Engineer: The target is the bacterial protein RteC: MSLIFWEHHLFASWKKNRLKKTYQRKAILFLESEIDLLKFTFRQTNQLINKNVIPYNSKVYFVPKSQGLGIDSVGEFAVSFELSGQFFNEEGNPAPYIHIAHALEQAFNFTFGDAHKSKERVFKRKPYNLTKALDYLKNLIVRESRKKKMKKDDFVNR

The starting minibinder is: LIEELLREVDRLQRRLAVAELLVRRVFRRIRALLRRRRDDGDDDDGEEAERALRRQKRRARRQFRRLRRALAALRDELDAEAAAQ

Backbone model:
């Protein structure tokens, strides 16, 4: 608080608001410290476990297919995940596309080769093809849902 | 100013959610390690180690709930102030 502005016209209302803001800022700093302490407690344990455990490998393998999903289809998914704003790093900041793309490589045991190029190719598609991989997956779910509804209607109509 | 504080609370809420996922992974890995050692040897005391792990997991969950509630309460206070302006 500046001494220059310690004047009487900034009295009760301003002082009360300043104290409230100061308390809120202190609460934020305290809560951040508590989160950091909790993370630190378990980070050391996790490091010891990683030294003594065989690295986890996904049992899922992505096999590209000309009449289905290709490598750039996974790039389309990685872009979509970035744009959702729901994927974060440990600091709570949005995860960039390249980190999401590399996580997908590890999850499904494949490689983009150059994940940046896959993103470029996705955005160079004609407008009606921009989301072709997402549309393909959507249609698979819609068809399965229709099959389930048709079986249910046939059962009821009996 | 209020918007700045709201953005910081949002970041901390996300940071807490990620921290909880990390801690859940630690507990899963410890339990898997304990079960592997039990399967590899005739060790009947592995049940006591798993009970100790469950106690630590409950303690950690209580701390996450406390922090989550405190952040939510602070957010509600800031949202009310923003609406009053």
């Amino acid at each position: 608080m500046s001494l220059i502005f310690w004047e009487h016209h900034l009295f009760a209302s301003w002082k009360k608001n300043r104290l409230k803001k100061t308390y809120q800022r202190k609460a934020i700093l305290f809560l951040e410290s508590e989160i950091d302490l909790l993370k630190f407690t378990f980070r050391q344990t996790n490091q010891l476990i990683n030294k003594n455990v065989i690295p986890y490998n996904s049992k899922v393998y992505f096999v590209p297919k000309s009449q289905g999903l290709g490598i750039d289809s996974v790039g389309e998914f990685a872009v979509s995940f970035e744009l959702s704003g729901q994927f974060f790093n440990e600091e709570g900041n949005p995860a960039p596309y390249i980190h999401i793309a590399h996580a997908l490589e590890q999850a499904f045991n494949f490689t983009f080769g150059d994940a940046h190029k896959s993103k470029e190719r996705v955005f160079k598609r004609k407008p009606y093809n921009l989301t072709k991989a997402l549309d393909y997956l959507k249609n698979l779910i819609v068809r399965e849902s229709r099959k389930k509804k048709m079986k249910k209607d046939d059962f009821v109509n009996r | 100013l209020i918007e700045e504080l709201l953005r910081e609370v949002d970041r901390l809420q996300r940071r807490l959610a990620v921290a909880e996922l990390l801690v859940r992974r630690v507990f899963r890995r410890i339990r898997a390690l304990l079960r592997r050692r039990r399967d590899d040897g005739d060790d009947d005391d592995g049940e006591e180690a798993e009970r100790a792990l469950r106690r630590q997991k409950r303690r950690a969950r209580r701390q996450f709930r406390r922090l989550r509630r405190a952040l939510a309460a602070l957010r509600d206070e800031l949202d009310a102030e923003a609406a009053a302006q």

Analyst: All structures and binding changes here are computed predictions, not measurements.

Engineer: What comes of the binder edits F27→M and A60→V? Both original residues rest against target F42.

Analyst: Predicted affinity is about the same, so the parent stays. Both replacements still touch F42, suggesting some latitude in which hydrophobic side chains surround it.

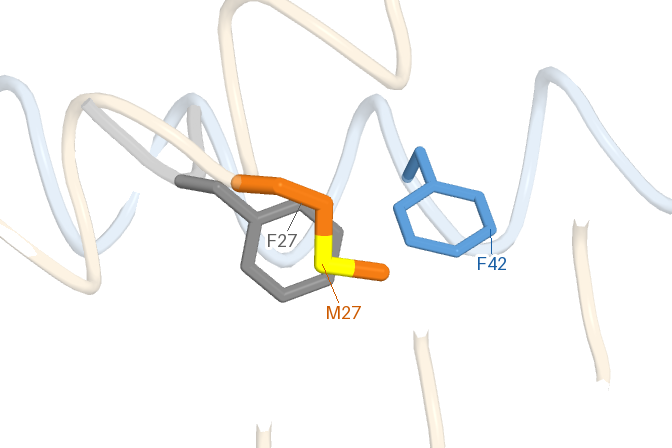
F27→M beside target F42, with the old side chain gray, the new orange and target residues blue. The close-ups each come from a single predicted structure, whose polar contacts are dashed; only those that persist from model to model count as bonds in the text.

Engineer: And L1→Y, where the leucine touches target K21?

Analyst: Predicted binding hardly moves, and the edit is dropped. The tyrosine finds no steady partner, so this terminal contact seems dispensable.

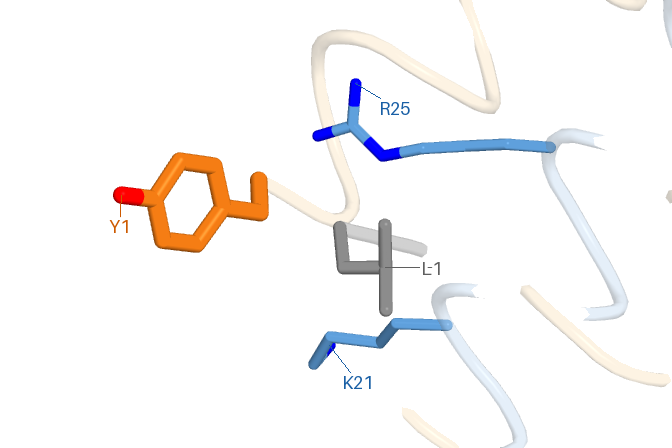
L1→Y near target K21 and R25.

Engineer: Binder V18 only grazes target F88, N89 and E90. What about V18→F?

Analyst: It is expected to make little difference and isn't kept. The ring reaches F88, but binder L22 loses target E90, perhaps an even trade.

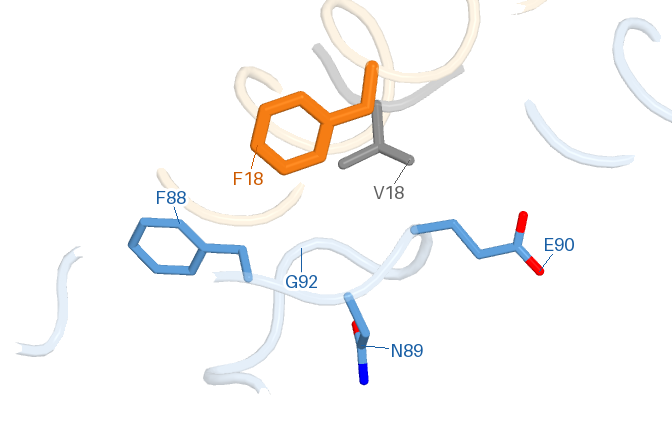
V18→F near target F88, N89 and E90.

Engineer: Next door in the first helix, A19 meets target K39. What does A19→V do?

Analyst: It is predicted to improve binding, and this variant becomes the parent. Valine still meets K39, so the contacts don't explain the gain, though its extra methyl groups may fill space better.

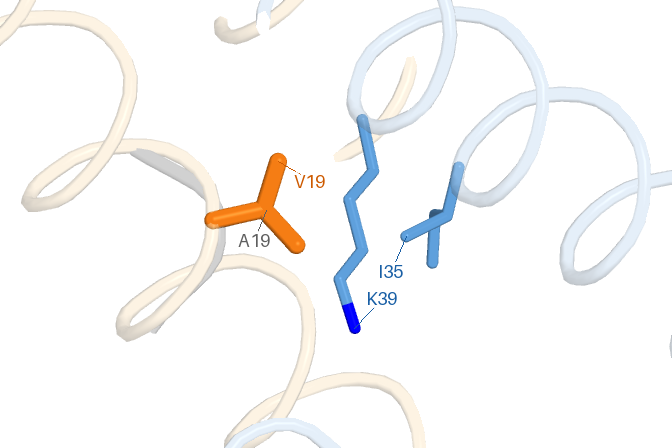
A19→V with target I35 and K39.

Engineer: How about R11→H, L22→K and L78→Y? R11 forms a salt bridge with target E32 and contacts E91 and G92, L22 touches target E90, and L78 skims target Q24.

Analyst: Predicted binding is weaker, so the parent stands. No reliable bound arrangement emerges. Losing arginine's salt bridge could matter, but no edit can be singled out.

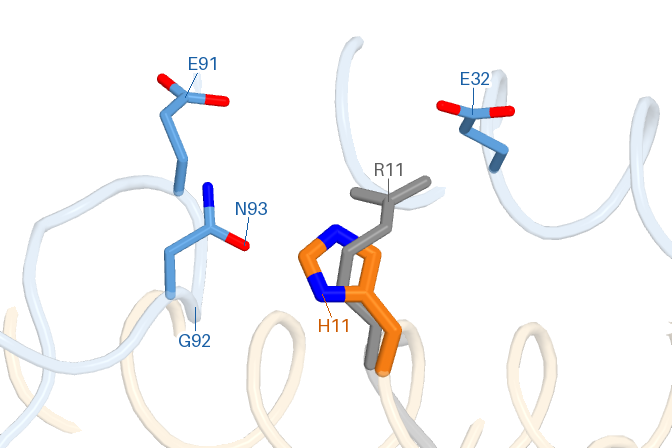
R11→H near target E32, E91 and G92.

Engineer: In the second helix, Q63 lies against target L38. What of Q63→R?

Analyst: Predicted affinity holds level, and glutamine stays. Arginine also lies against L38, probably because both side chains have a nonpolar stem.

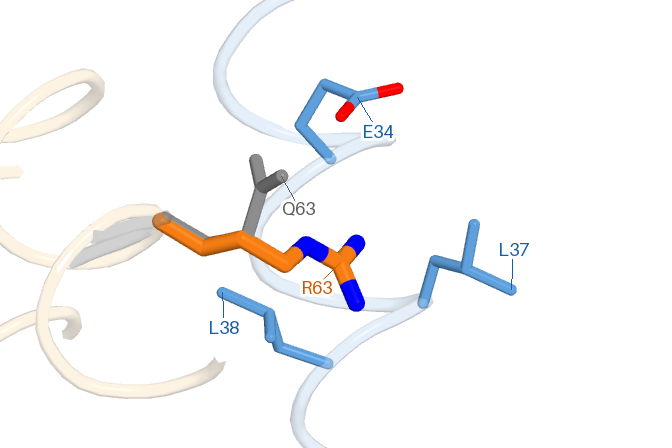
Q63→R near target E34, L37 and L38.

Engineer: Take R15→K with Q56→W. R15 forms salt bridges with target E32, D36 and E91, while Q56 scarcely reaches target F42.

Analyst: Predicted affinity is much higher, and both edits enter the parent. Lysine keeps those bridges, tryptophan settles against F42, and binder V19 gains target L38, although some other packing is lost. Covering F42 with a broad aromatic ring is a plausible reason, but neither edit is isolated.

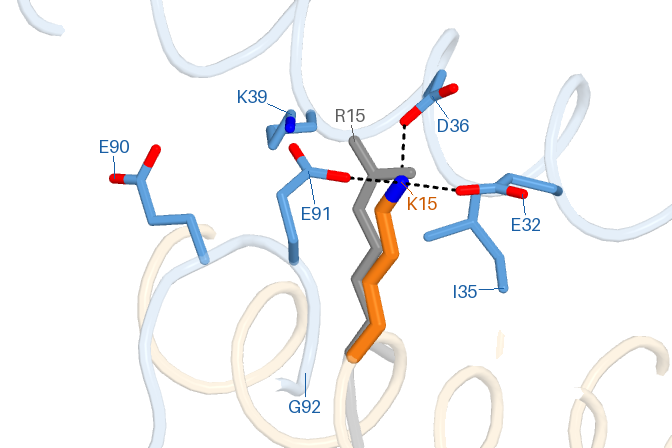
R15→K among target E32, D36 and E91.

Engineer: What about L12→A and V19→A? L12 touches target I28, E32 and I35, and V19 now touches target I35, L38 and K39.

Analyst: The pair is predicted to diminish binding sharply and is discarded. Of those partners, A12 retains only E32 and A19 only K39. The short side chains probably leave the target's hydrophobic stripe poorly covered.

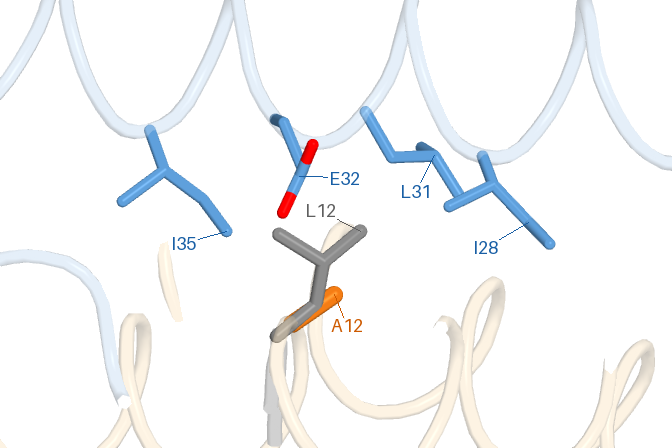
L12→A facing target I28, E32 and I35.

Engineer: And K15→L alone, at the lysine bridging target E32, D36 and E91?

Analyst: That is expected to hurt, so lysine remains. Leucine preserves packing against target I35 and E91 but cannot form salt bridges, suggesting that this acidic patch favors a positive charge.

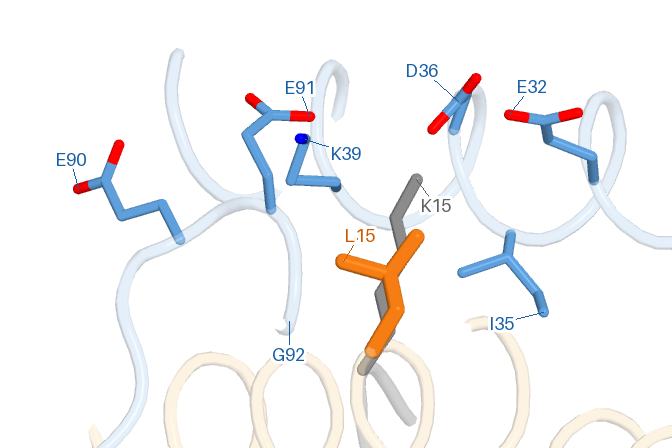
K15→L among target E32, I35, D36 and E91.

Engineer: Binder R61 has no lasting contact with the target. What happens with R61→L?

Analyst: Predicted binding is essentially unchanged, and the parent stays. Leucine has no lasting contact either, as fits a position outside the interface.

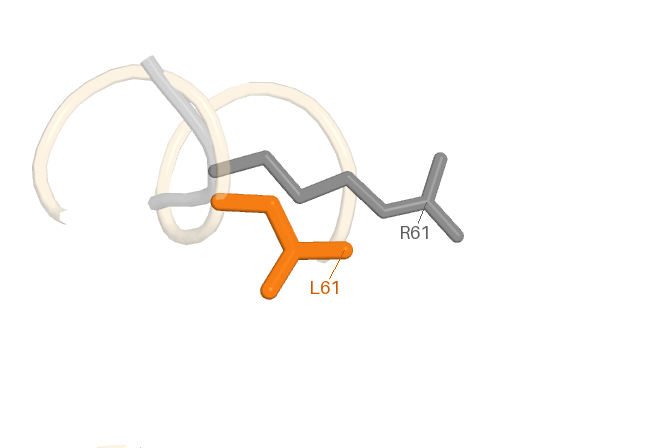
R61→L, with no target residue close enough to draw.

Engineer: Back at the lysine pairing with target E32, D36 and E91, how does K15→F fare?

Analyst: Predicted affinity is much lower, so it is rejected. The ring touches target I35, D36, K39, E90 and E91, but the salt bridges vanish. As with leucine, nonpolar packing apparently cannot replace charge pairing.

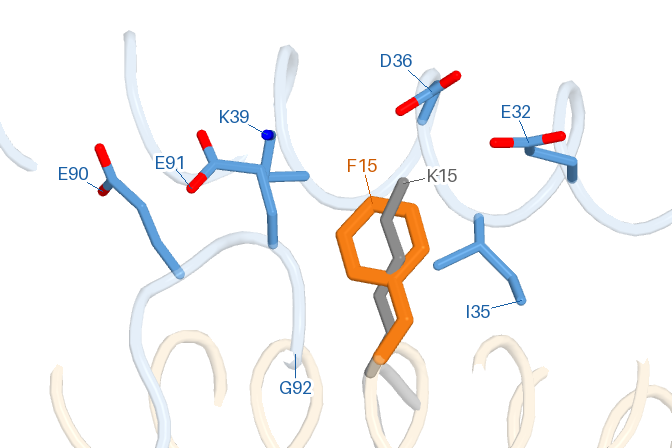
K15→F among target I35, D36, K39 and E91.

Engineer: Consider A70→S, L78→Y and E81→D. A70 touches target L31, L78 brushes target Q24, and E81 has a salt bridge to target K20 and a hydrogen bond to Q24.

Analyst: The expected effect is neutral, and none is kept. Serine holds L31, and aspartate keeps both polar links. Tyrosine hydrogen-bonds to Q24's backbone and reaches target I28, but binder E77 loses its polar links to K20 and Q24, possibly cancelling the gain.

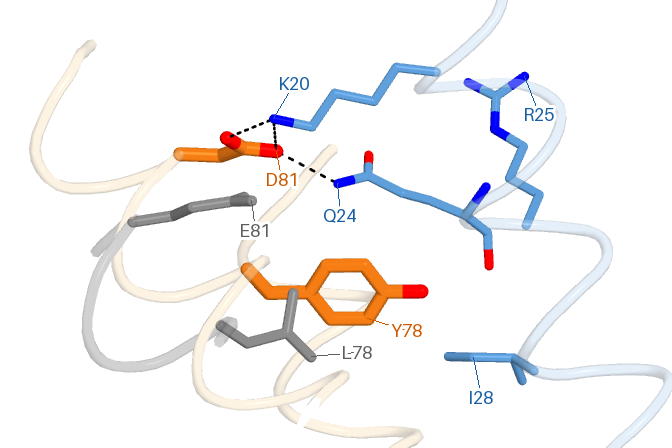
E81→D and L78→Y near target K20, Q24 and I28.

Engineer: What about L12→R, G41→D and W56→E? L12 sits against target I28, E32 and I35, G41 is in a loop without steady target contact, and W56 covers target F42.

Analyst: Together they are predicted to impair binding severely, and the parent stands. The binder's placement is too uncertain to read contacts. Charges at two hydrophobic packing positions are a likely cause.

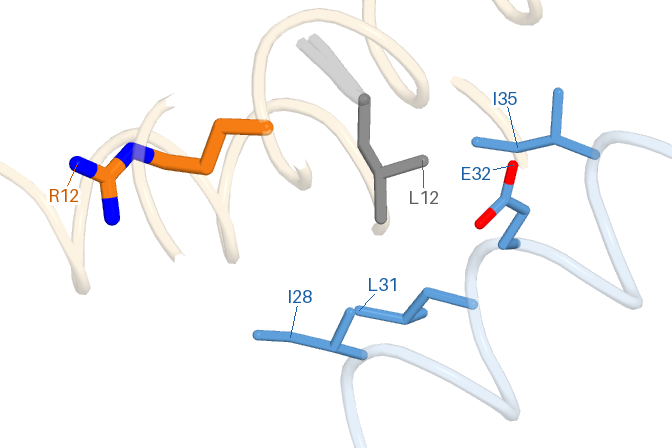
L12→R, laid onto the parent's pose, near target I28, E32 and I35.

Engineer: And L12→F, L22→Y and E81→L? L12 has those same partners, L22 now just skims target K39 and R43, and E81 links to target K20 and Q24.

Analyst: Predicted binding is far weaker, so all are dropped. Tyrosine gains target F42, R43 and N46, but phenylalanine loses target I35, and L81 makes neither polar link. Those losses may outweigh the added packing.

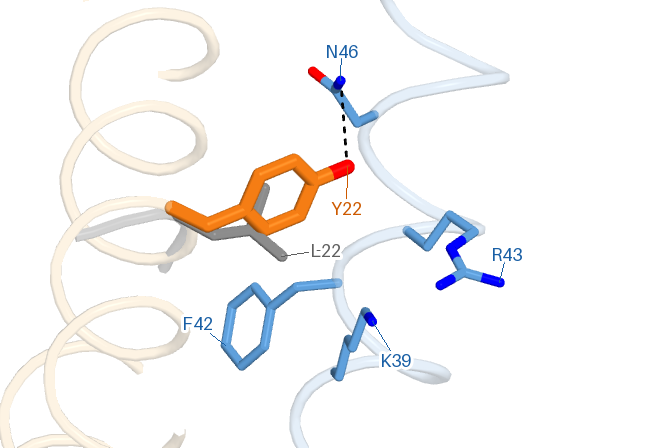
L22→Y near target K39, F42, R43 and N46.

Engineer: How do L22→M, V23→G and E50→D fare? L22 skims target K39 and R43, V23 touches target F42, and E50 has no steady target partner.

Analyst: They are predicted to boost binding, making this variant the parent. Methionine lies against target K39 and E90, glycine hardly reaches F42, and D50 stays out of contact. Binder V19 gains F42, and W56 gains target T45. Flexible methionine may fit better, or glycine may make room for its neighbors, but the credit can't be divided.

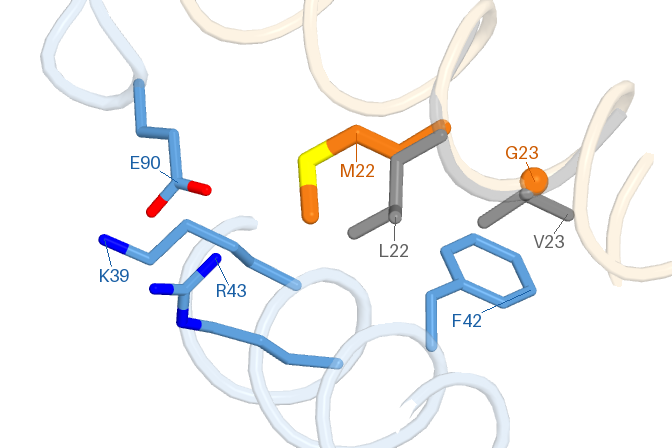
L22→M and V23→G near target K39, F42 and E90.

Engineer: What of V9→R, G23→N and R25→L? V9 touches target I28, G23 grazes target F42, and binder R25 makes no stable contact.

Analyst: They are expected to hurt greatly and aren't kept. Arginine loses I28, asparagine meets F42 while binder F27 loses it, and L25 finds no partner. Lost hydrophobic cover or crowding around F42 could be responsible.

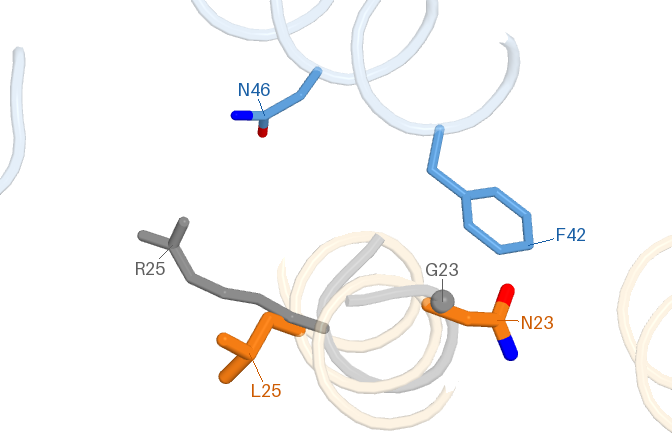
G23→N and R25→L near target F42 and N46.

Engineer: Then K15→D, D42→G and F64→L? K15 bridges the acidic patch, loop residue D42 has no steady target contact, and F64 touches target L38 and F42.

Analyst: Predicted affinity is far lower, so the parent stays. Aspartate pairs with target K39 but loses the earlier bridges and sits near negatively charged target D36. L64 loses F42, and G42 remains unengaged. Charge reversal fits the other results at position 15, though the lost aromatic contact may contribute.

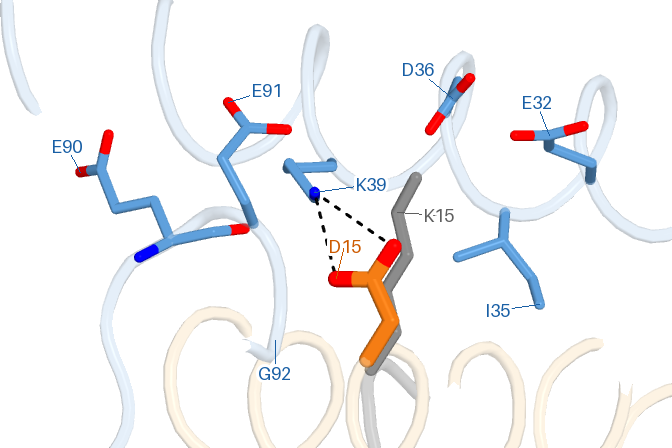
K15→D among target E32, D36, K39 and E91.

Engineer: And L5→F with M22→R? L5 rests on target R25 and I28, and M22 on target K39 and E90.

Analyst: The pair is predicted to impair binding and is set aside. Phenylalanine adds target K21 and Q24, while arginine forms a salt bridge with E90 but approaches target R43. Binder V19 and L74 lose target I35 and I28, respectively. Repulsion or disturbed packing could explain it.

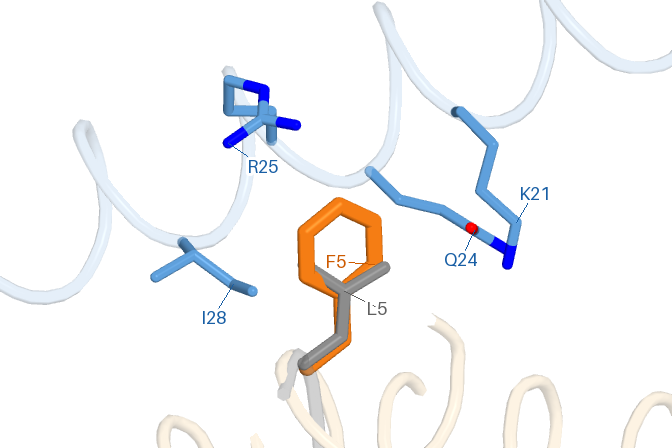
L5→F near target K21, Q24, R25 and I28.

Engineer: Which design comes out best overall?

Analyst: The one carrying R15→K, A19→V, L22→M, V23→G, E50→D and Q56→W, with predicted binding far stronger than at the start: LIEELLREVDRLQRKLAVVELMGRRVFRRIRALLRRRRDDGDDDDGEEADRALRRWKRRARRQFRRLRRALAALRDELDAEAAAQ

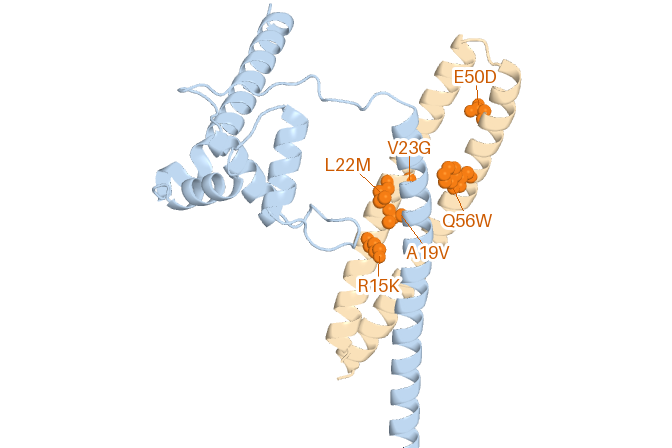
The final complex, with the target pale blue, the binder pale orange and side chains that differ from the start as orange spheres.

Engineer: So what does this target want from a binder?

Analyst: The predictions favor hydrophobic cover along target I28, I35, L38 and F42. The binder supplies it with aliphatic side chains at 5, 9, 12 and 19, where valine beats alanine, and aromatic ones at 56 and 64. Methionine at 22 with glycine at 23 also suits the modelled interface. Much of this rests on combined edits, so individual preferences are tentative.

They also favor a positive side chain at binder 15, facing target E32, D36 and E91, and possibly arginine at 11 and an acid at 81 near target K20. They argue against nonpolar or acidic residues at 15 and, less directly, against charges at 9, 12 or 56 and alanine at 12. Extra contacts alone are not expected to help when they cost existing packing or salt bridges.